Nanobody design against a DUF4406 domain-containing protein

The target was a DUF4406 domain-containing protein from Eubacteriales, and the sequence used may represent one domain of it. The binder was a nanobody (VHH) of 116 residues. Residues are numbered sequentially along each chain, so nanobody positions do not follow an antibody numbering scheme.

Target sequence: MKLVYICSRYRADATHTVEEAVDSALYACSVAISKGYAPIAPHLYLPRCLDDNEPAERAAGTAAGLAFLAVCDEVWQWGKTITEGMAAELARAKELGIPIKVYNTLGIPYEQWNSVKLANDPAYIAECRKAGREL

Starting nanobody: QVQLQESGGGLVQAGGSLRLSCAASGNIFGVLYMGWYRQAPGKEREFVAGIAGRLLYYADSVKGRFTISRDNAKNTVYLQMNSLKPEDTAVYYCAARDVVERRAYWGQGTQVTVSS

The predicted pose of the binder on its target:
């Protein structure tokens, strides 16, 4: 069974909550399981035992996540927007030669985002509507 | 193969409520996204609401009035429509996406008519 690291946002900002980020990561894990992968998403639990606002504890959490990433067969970038934490993970994956696959938050792969066939894909339509794009 | 069966449409007066149901059957293992869409006469089909695990999505025009939910044991998605307006009149379609097979499925639709 292949291991996959779920690289997705966690911290809230003006347009995203922590709850939405957690729910998105959980959905990515469900997609991974349905495709026969074992998902690893440390940001689902590490922030519950570390103070993300303390620089040393945030750094320790990042280092722990990178250790998990290093043993994965693939990294999935879950979402278009790359946050600071995601950038460190993606850079580490590139250093280690671990393949990175890019998905939107509903699991539509990057290579299909410009496909005419997606005009009638219900998940793609929903993702574009959430991002404020019209089809 | 996935089959989607909508129910619960009908005629209702403005301000009223309806609850739509969509039962999914067949090979539903990879069906992780389901949603509601609508098409009014002479208009393009538009997104209404969607559910992916615990993630809920709503069109701005229905936010606060419509609620999407899912009963995983019954493989059924619901759309609770409150405070209905004549502008909500449309055929409502259930849709699903299979993330393993990379397929979309659409129901045949159910008519919702909101009278003044």
């Amino acid at each position: 069974m292949k291991l996959v690291y779920i690289c997705s946002r966690y911290r809230a900002d003006a347009t995203h909550t922590v709850e939405e980020a957690v729910d998105s990561a959980l959905y990515a894990c469900s997609v991974a399981i349905s495709k026969g992968y074992a998902p690893i998403a440390p940001h689902l639990y590490l922030p519950r035992c570390l103070d993300d606002n303390e620089p040393a504890e945030r750094a320790a959490g990042t280092a722990a996540g990178l250790a998990f990433l290093a043993v994965c067969d693939e990294v999935w970038q879950w979402g278009k927007t790359i946050t600071e934490g995601m950038a460190a993970e993606l850079a580490r994956a590139k250093e280690l030669g671990i393949p990175i696959k890019v998905y939107n938050t509903l699991g539509i792969p990057y290579e299909q985002w410009n496909s005419v066939k997606l005009a009638n894909d219900p998940a793609y339509i929903a993702e574009c509507r959430k991002a404020g794009r019209e089809l | 193969q996935v089959q989607l069966q909508e129910s619960g449409g009908g005629l209702v007066q403005a301000g009223g409520s309806l609850r739509l149901s969509c039962a999914a059957s067949g090979n539903i293992f990879g069906v992780l996204y389901m949603g509601w869409y609508r098409q009014a006469p002479g208009k393009e089909r538009e997104f209404v609401a969607g559910i992916a695990g615990r993630l809920l999505y709503y069109a701005d025009s229905v936010k606060g009035r419509f609620t999407i939910s899912r009963d995983n044991a019954k493989n059924t998605v619901y759309l609770q429509m409150n405070s209905l307006k004549p502008e909500d009149t449309a055929v409502y379609y259930c849709a699903a996406r299979d993330v393993v097979e990379r397929r979309a499925y659409w129901g045949q639709g159910t008519q919702v008519t909101v009278s003044s």

The site comprised a target helix carrying D23, S24, Y27, S30, V31 and S34, the adjoining K35, a loop around L106, and the C-terminal region around P122. In the starting model, the nanobody's CDR1 and CDR2 lay against the helix and reached L106, while CDR3 and several framework residues contacted the C-terminal region. CDR3 also touched S34 and K35.

All structures and binding effects described here came from computation rather than experiment. Each candidate was made from the incumbent, the best design up to that point, and compared with it.

1. L55R changed a CDR2 leucine that packed against D23 and S24 on the target helix. As far as binding the target goes, the mutation was predicted to be strongly detrimental, and the starting design remained the incumbent. The candidate could not be placed reliably on the target. Although nearby D23 might seem to invite a positive charge, it was already paired with the nanobody's R54. A long, charged side chain probably made a poor substitute for leucine's compact nonpolar surface.

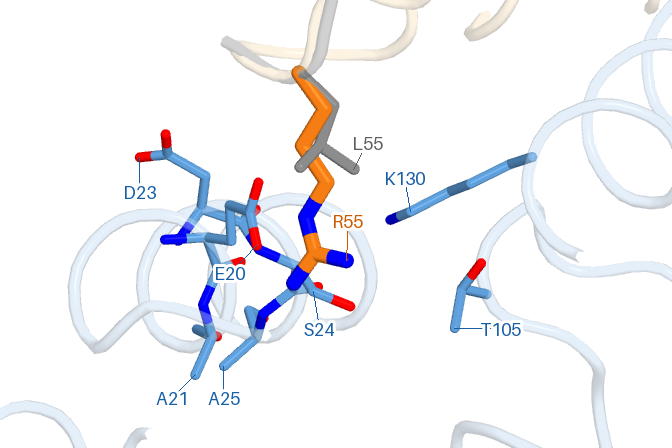
L55R overlaid on the incumbent's pose, with the old side chain in gray, the new one in orange and target residues, including E20, D23 and S24, in blue. In every panel, a dashed line is a polar contact in that particular model; the discussion ignores those that don't recur across predictions.

2. A52W put the largest side chain in place of a CDR2 alanine that rested on the target's Y27. Predicted affinity following the mutation turned out far lower, and it was dropped. No dependable binding pose emerged. If a methyl group already reached the tyrosine ring, there was probably too little room for an indole.

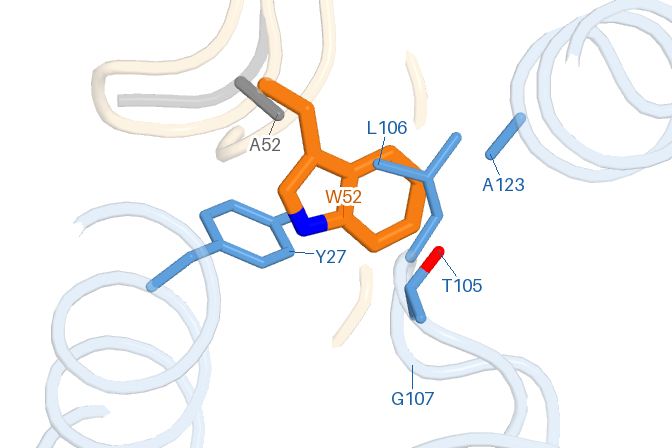
A52W overlaid on the incumbent's pose, near target Y27, T105, L106 and G107.

3. A96F enlarged a CDR3 alanine that only grazed the target's P122. After the mutation, the modelled affinity for the target was lower, so A96 stayed. The phenylalanine made no persistent contact with the target. The contacts did not explain the loss, though the ring may have disturbed the nanobody's own packing at the base of CDR3.

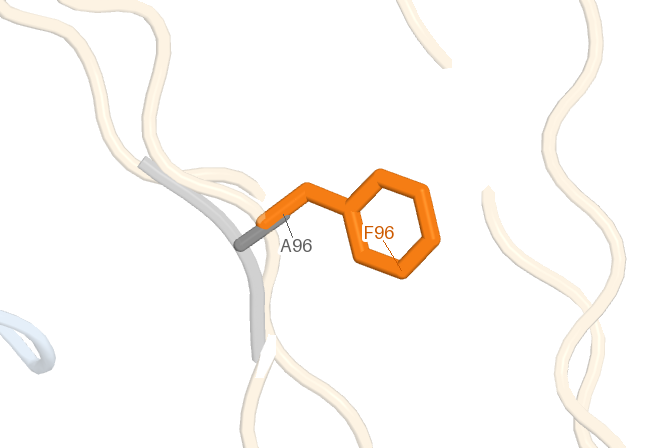
A96F, with no target residue close enough to be drawn.

4. G53E added an acidic side chain to a CDR2 glycine in marginal contact with the target's Y27. The complex formed with this candidate was predicted to be much looser than with the incumbent, and the mutation was discarded. The model gave no trustworthy arrangement of the two proteins. Glycine takes up minimal space and permits backbone angles that other residues resist, and either property may have mattered here.

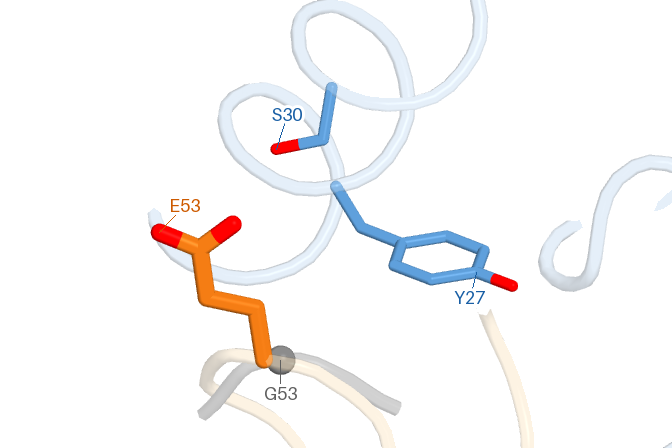
G53E overlaid on the incumbent's pose, beside target Y27 and S30.

5. G53Y placed an aromatic ring at the same glycine, on the fringe of the target's Y27. Once it was introduced, the computed interaction weakened sharply, and G53 was retained. The tyrosine did pack against the target's L26 and Y27, but these contacts brought no net benefit. Since acidic and aromatic replacements both fared badly, the likely problem was having a large side chain at this point in the loop.

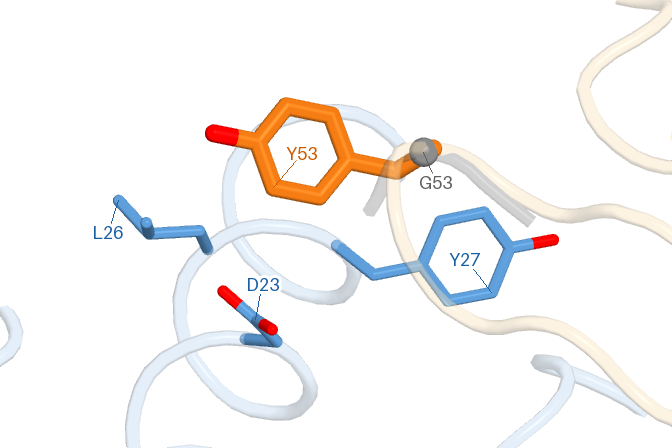
G53Y beside target D23, L26 and Y27.

6. Y57D replaced a CDR2 tyrosine that lay against the target's L106 and K130. For predicted binding, the mutation was highly detrimental, and it was not kept. The candidate had no well-defined pose. Aspartate could in principle pair with a lysine, but it probably could not replace the broad surface that the ring offered to the leucine and to the lysine's hydrocarbon stem.

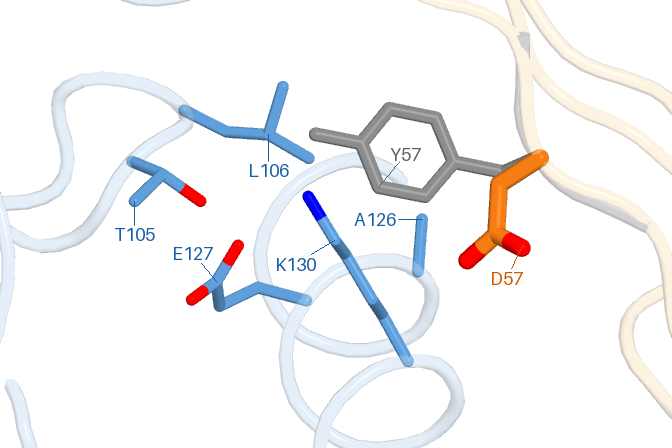
Y57D overlaid on the incumbent's pose, near target L106, A126, E127 and K130.

7. L55P put proline at the CDR2 position where leucine contacted the target's D23 and S24. The computed affinity turned out much lower, leaving the incumbent in place. The position of this nanobody on the target was uncertain. Proline lacks leucine's reach, removes a backbone NH and restricts the chain, so it may have both lost packing and distorted CDR2.

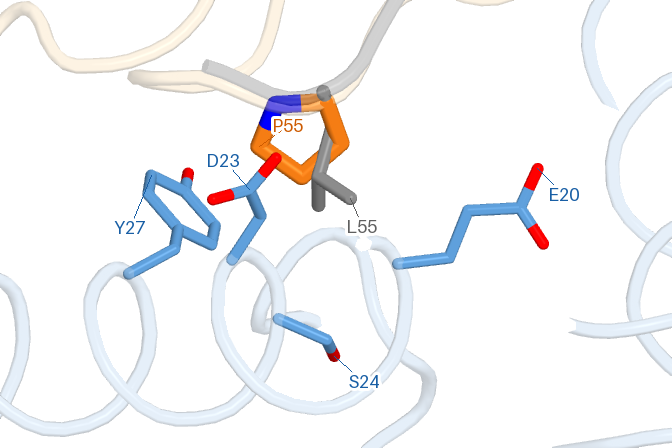
L55P near target E20, D23, S24 and Y27.

8. L55A trimmed that same leucine, which covered the target's D23 and S24, to a methyl group. After this mutation, the predicted affinity was lower, and L55 was again retained. Alanine still touched D23 but no longer reached S24. Elsewhere, the nanobody's W106 gained contact with target I125, while its R97 lost contact with target A123. The penalty was smaller than with arginine or proline, suggesting that alanine preserved the loop but supplied too little nonpolar surface.

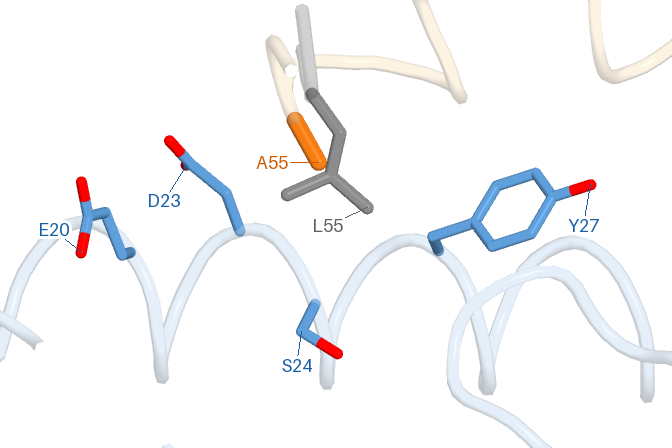
L55A with target E20, D23, S24 and Y27.

9. R54Q removed the charge from a CDR2 arginine that packed on the target's D23 and formed a salt bridge with it. The resulting complex was expected to be far looser than the incumbent's, and the mutation was set aside. No convincing pose was found. Glutamine can form hydrogen bonds but is shorter and neutral, so the result suggested that the charge pair helped anchor CDR2 to the helix.

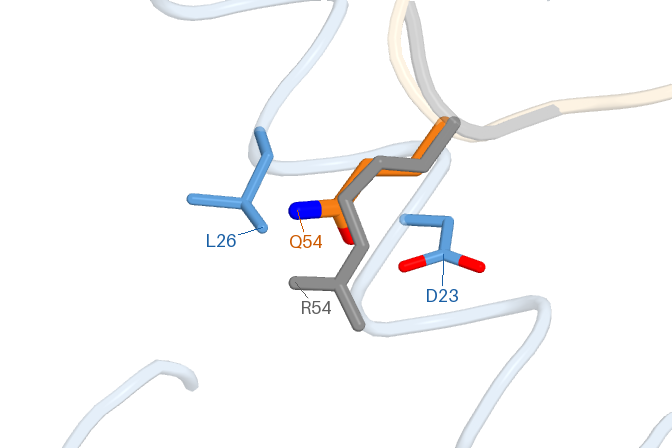
R54Q overlaid on the incumbent's pose, next to target D23 and L26.

10. Y57Q substituted a neutral amide for the CDR2 tyrosine contacting the target's L106 and K130. With it in place, the modelled interaction weakened greatly, so Y57 stayed. As with aspartate, the binding geometry remained unresolved. Glutamine carries no charge, which pointed to loss of the aromatic ring as the cause shared by both results.

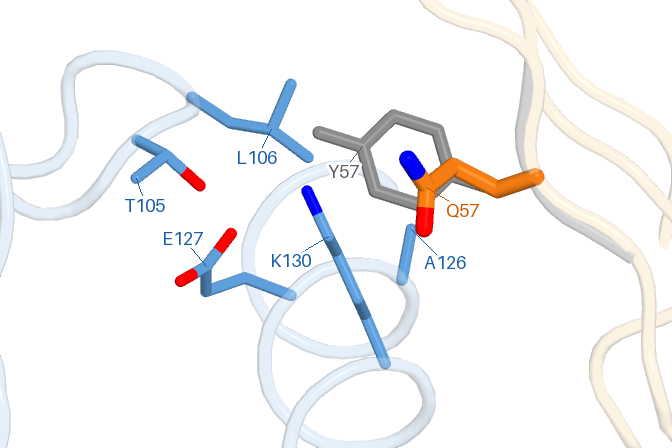
Y57Q overlaid on the incumbent's pose, near target L106, A126, E127 and K130.

11. Y33L changed a CDR1 tyrosine that spanned the target's L106, P122, A123 and A126. The effect on binding was computed to be severely detrimental, and the candidate was dropped. Leucine kept L106 and A123 but lost P122 and A126. The nanobody's Y57, R97 and A104 also lost their contacts with target K130, A123 and P122, respectively, and its R102 came close to the like-charged target K117. Hydrophobicity alone was apparently insufficient, and the longer, flat tyrosine may have supported the surrounding interface.

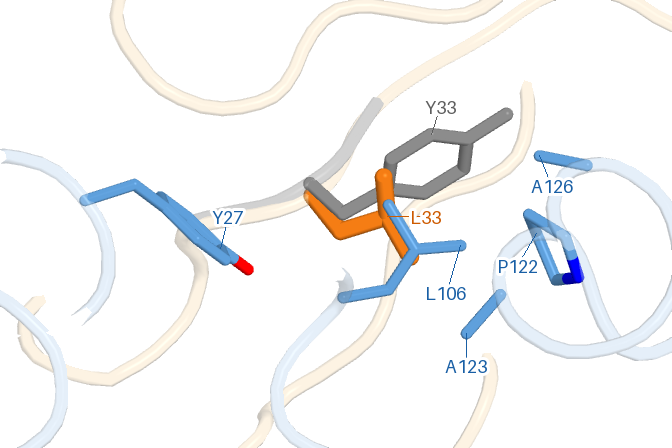
Y33L among target Y27, L106, P122, A123 and A126.

12. R102E reversed the charge of a CDR3 arginine that packed against the target's Q112. Predicted affinity following the mutation turned out higher, and this candidate became the incumbent. The glutamate formed a salt bridge with target K35, packed on P109 and hydrogen-bonded to Q112. A positive side chain had probably been ill suited to a patch near K35, although this comparison could not separate the removal of arginine from the addition of the new contacts.

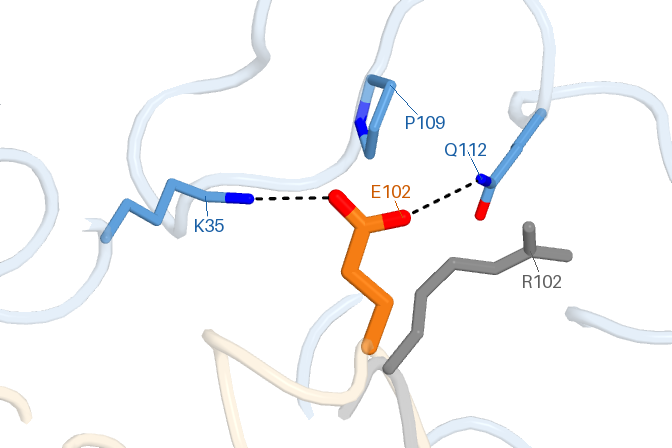
R102E with target K35, P109 and Q112.

13. E102N, made on the new incumbent, replaced the glutamate that engaged the target's K35, P109 and Q112. After the mutation, the modelled affinity was about the same, and E102 was carried forward. Asparagine kept the hydrogen bond to Q112 but lost the salt bridge and the P109 contact. The salt bridge therefore seemed dispensable. The earlier gain more likely came from removing arginine, from hydrogen bonding to Q112, or from both.

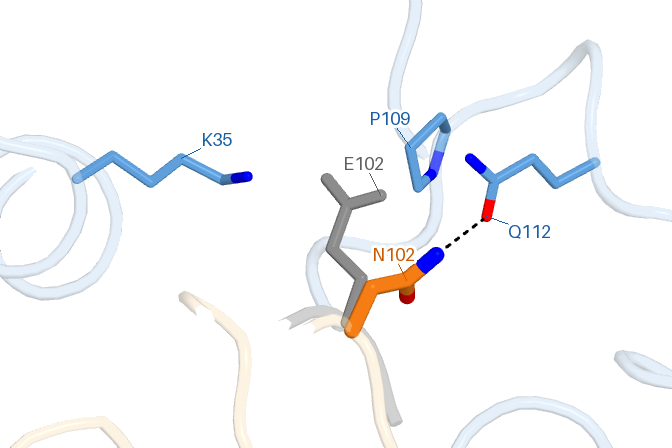
E102N with target K35, P109 and Q112.

14. L32Y enlarged a CDR1 leucine seated against Y27, S30 and V31 on the target helix. The complex with this candidate was predicted to be much looser than with the incumbent, so L32 was kept. Tyrosine still touched Y27 and S30, and it added packing and a hydrogen bond to S34, but it lost V31. The branched leucine probably fitted this nonpolar patch in a way that a flat ring could not, and an exposed hydrogen bond was poor compensation.

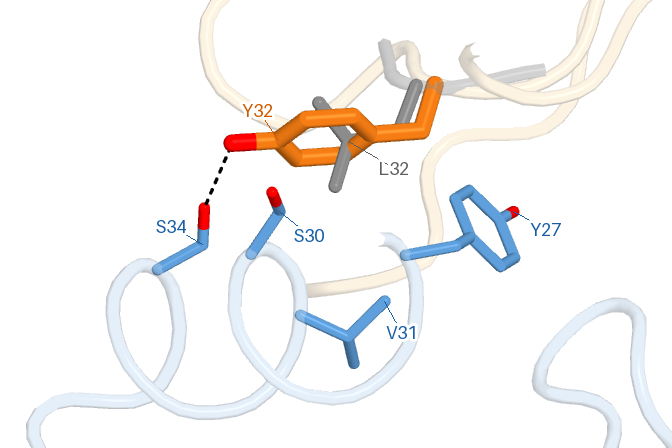
L32Y against target Y27, S30, V31 and S34.

15. R97W replaced a CDR3 arginine that, in the incumbent, packed on the target's I108 and D121 and formed a salt bridge with D121. Once it was introduced, the predicted interaction strengthened, and the candidate became the incumbent. Tryptophan packed against target G107, I108, P109, V116 and L118 and hydrogen-bonded to the backbone of G107. The pose shifted: the nanobody's framework residues Y37 and W106 gained contact with target L118, while its Y33 left P122 and its Y37 left I125. Covering this nonpolar patch while satisfying the indole NH probably outweighed the lost salt bridge, though the repositioning may also have contributed.

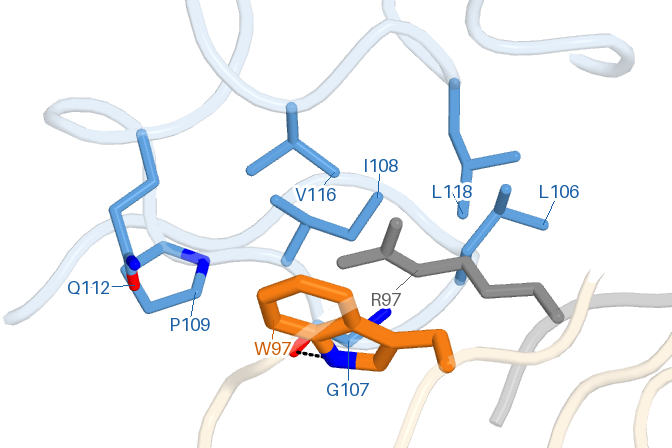
R97W among target G107, I108, P109, V116 and L118.

The best design overall was R97W/R102E. It was predicted to bind far better than the starting nanobody, and its interface was modelled with confidence.

Final nanobody: QVQLQESGGGLVQAGGSLRLSCAASGNIFGVLYMGWYRQAPGKEREFVAGIAGRLLYYADSVKGRFTISRDNAKNTVYLQMNSLKPEDTAVYYCAAWDVVEERAYWGQGTQVTVSS

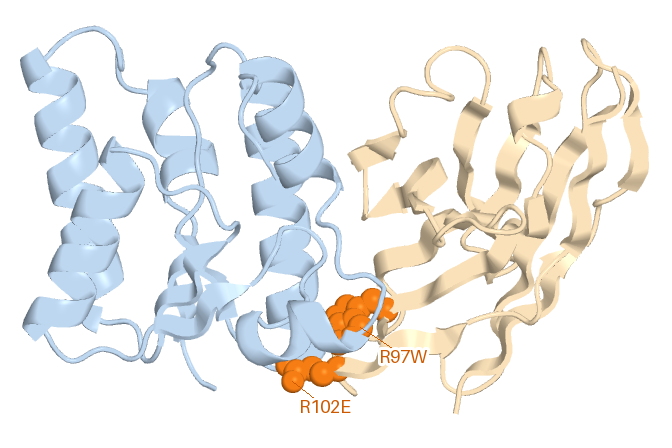
The whole final complex, with the target in pale blue, the nanobody in pale orange and the side chains changed by R97W/R102E as orange spheres.

Along the target helix, the predictions favored a close fit with little added bulk. Nanobody L32 supplied a branched aliphatic side chain for Y27, S30 and V31, and L55 covered E20, D23 and S24 in the final model. R54 provided a positive partner for target D23. Beside target Y27, the small A52 and G53 were preferred to every larger replacement tried.

Toward the target's C-terminal region, the predictions favored aromatic side chains. W97 covered the patch from G107 to P109 together with V116 and L118, and donated a backbone hydrogen bond. Tyrosine was preferred at nanobody positions 33 and 57, though both were tested before the pose shifted. In the final model, Y33 lay on target L106 and Y57 on P122 and A123. At position 102, an acidic or neutral polar residue suited the surface near target K35 and Q112.

The changes to avoid, by these predictions, were bulk at nanobody positions 32, 52, 53 and 96, loss of the charge at 54 or of the rings at 33 and 57, arginine, proline or alanine at 55, and arginine at 102.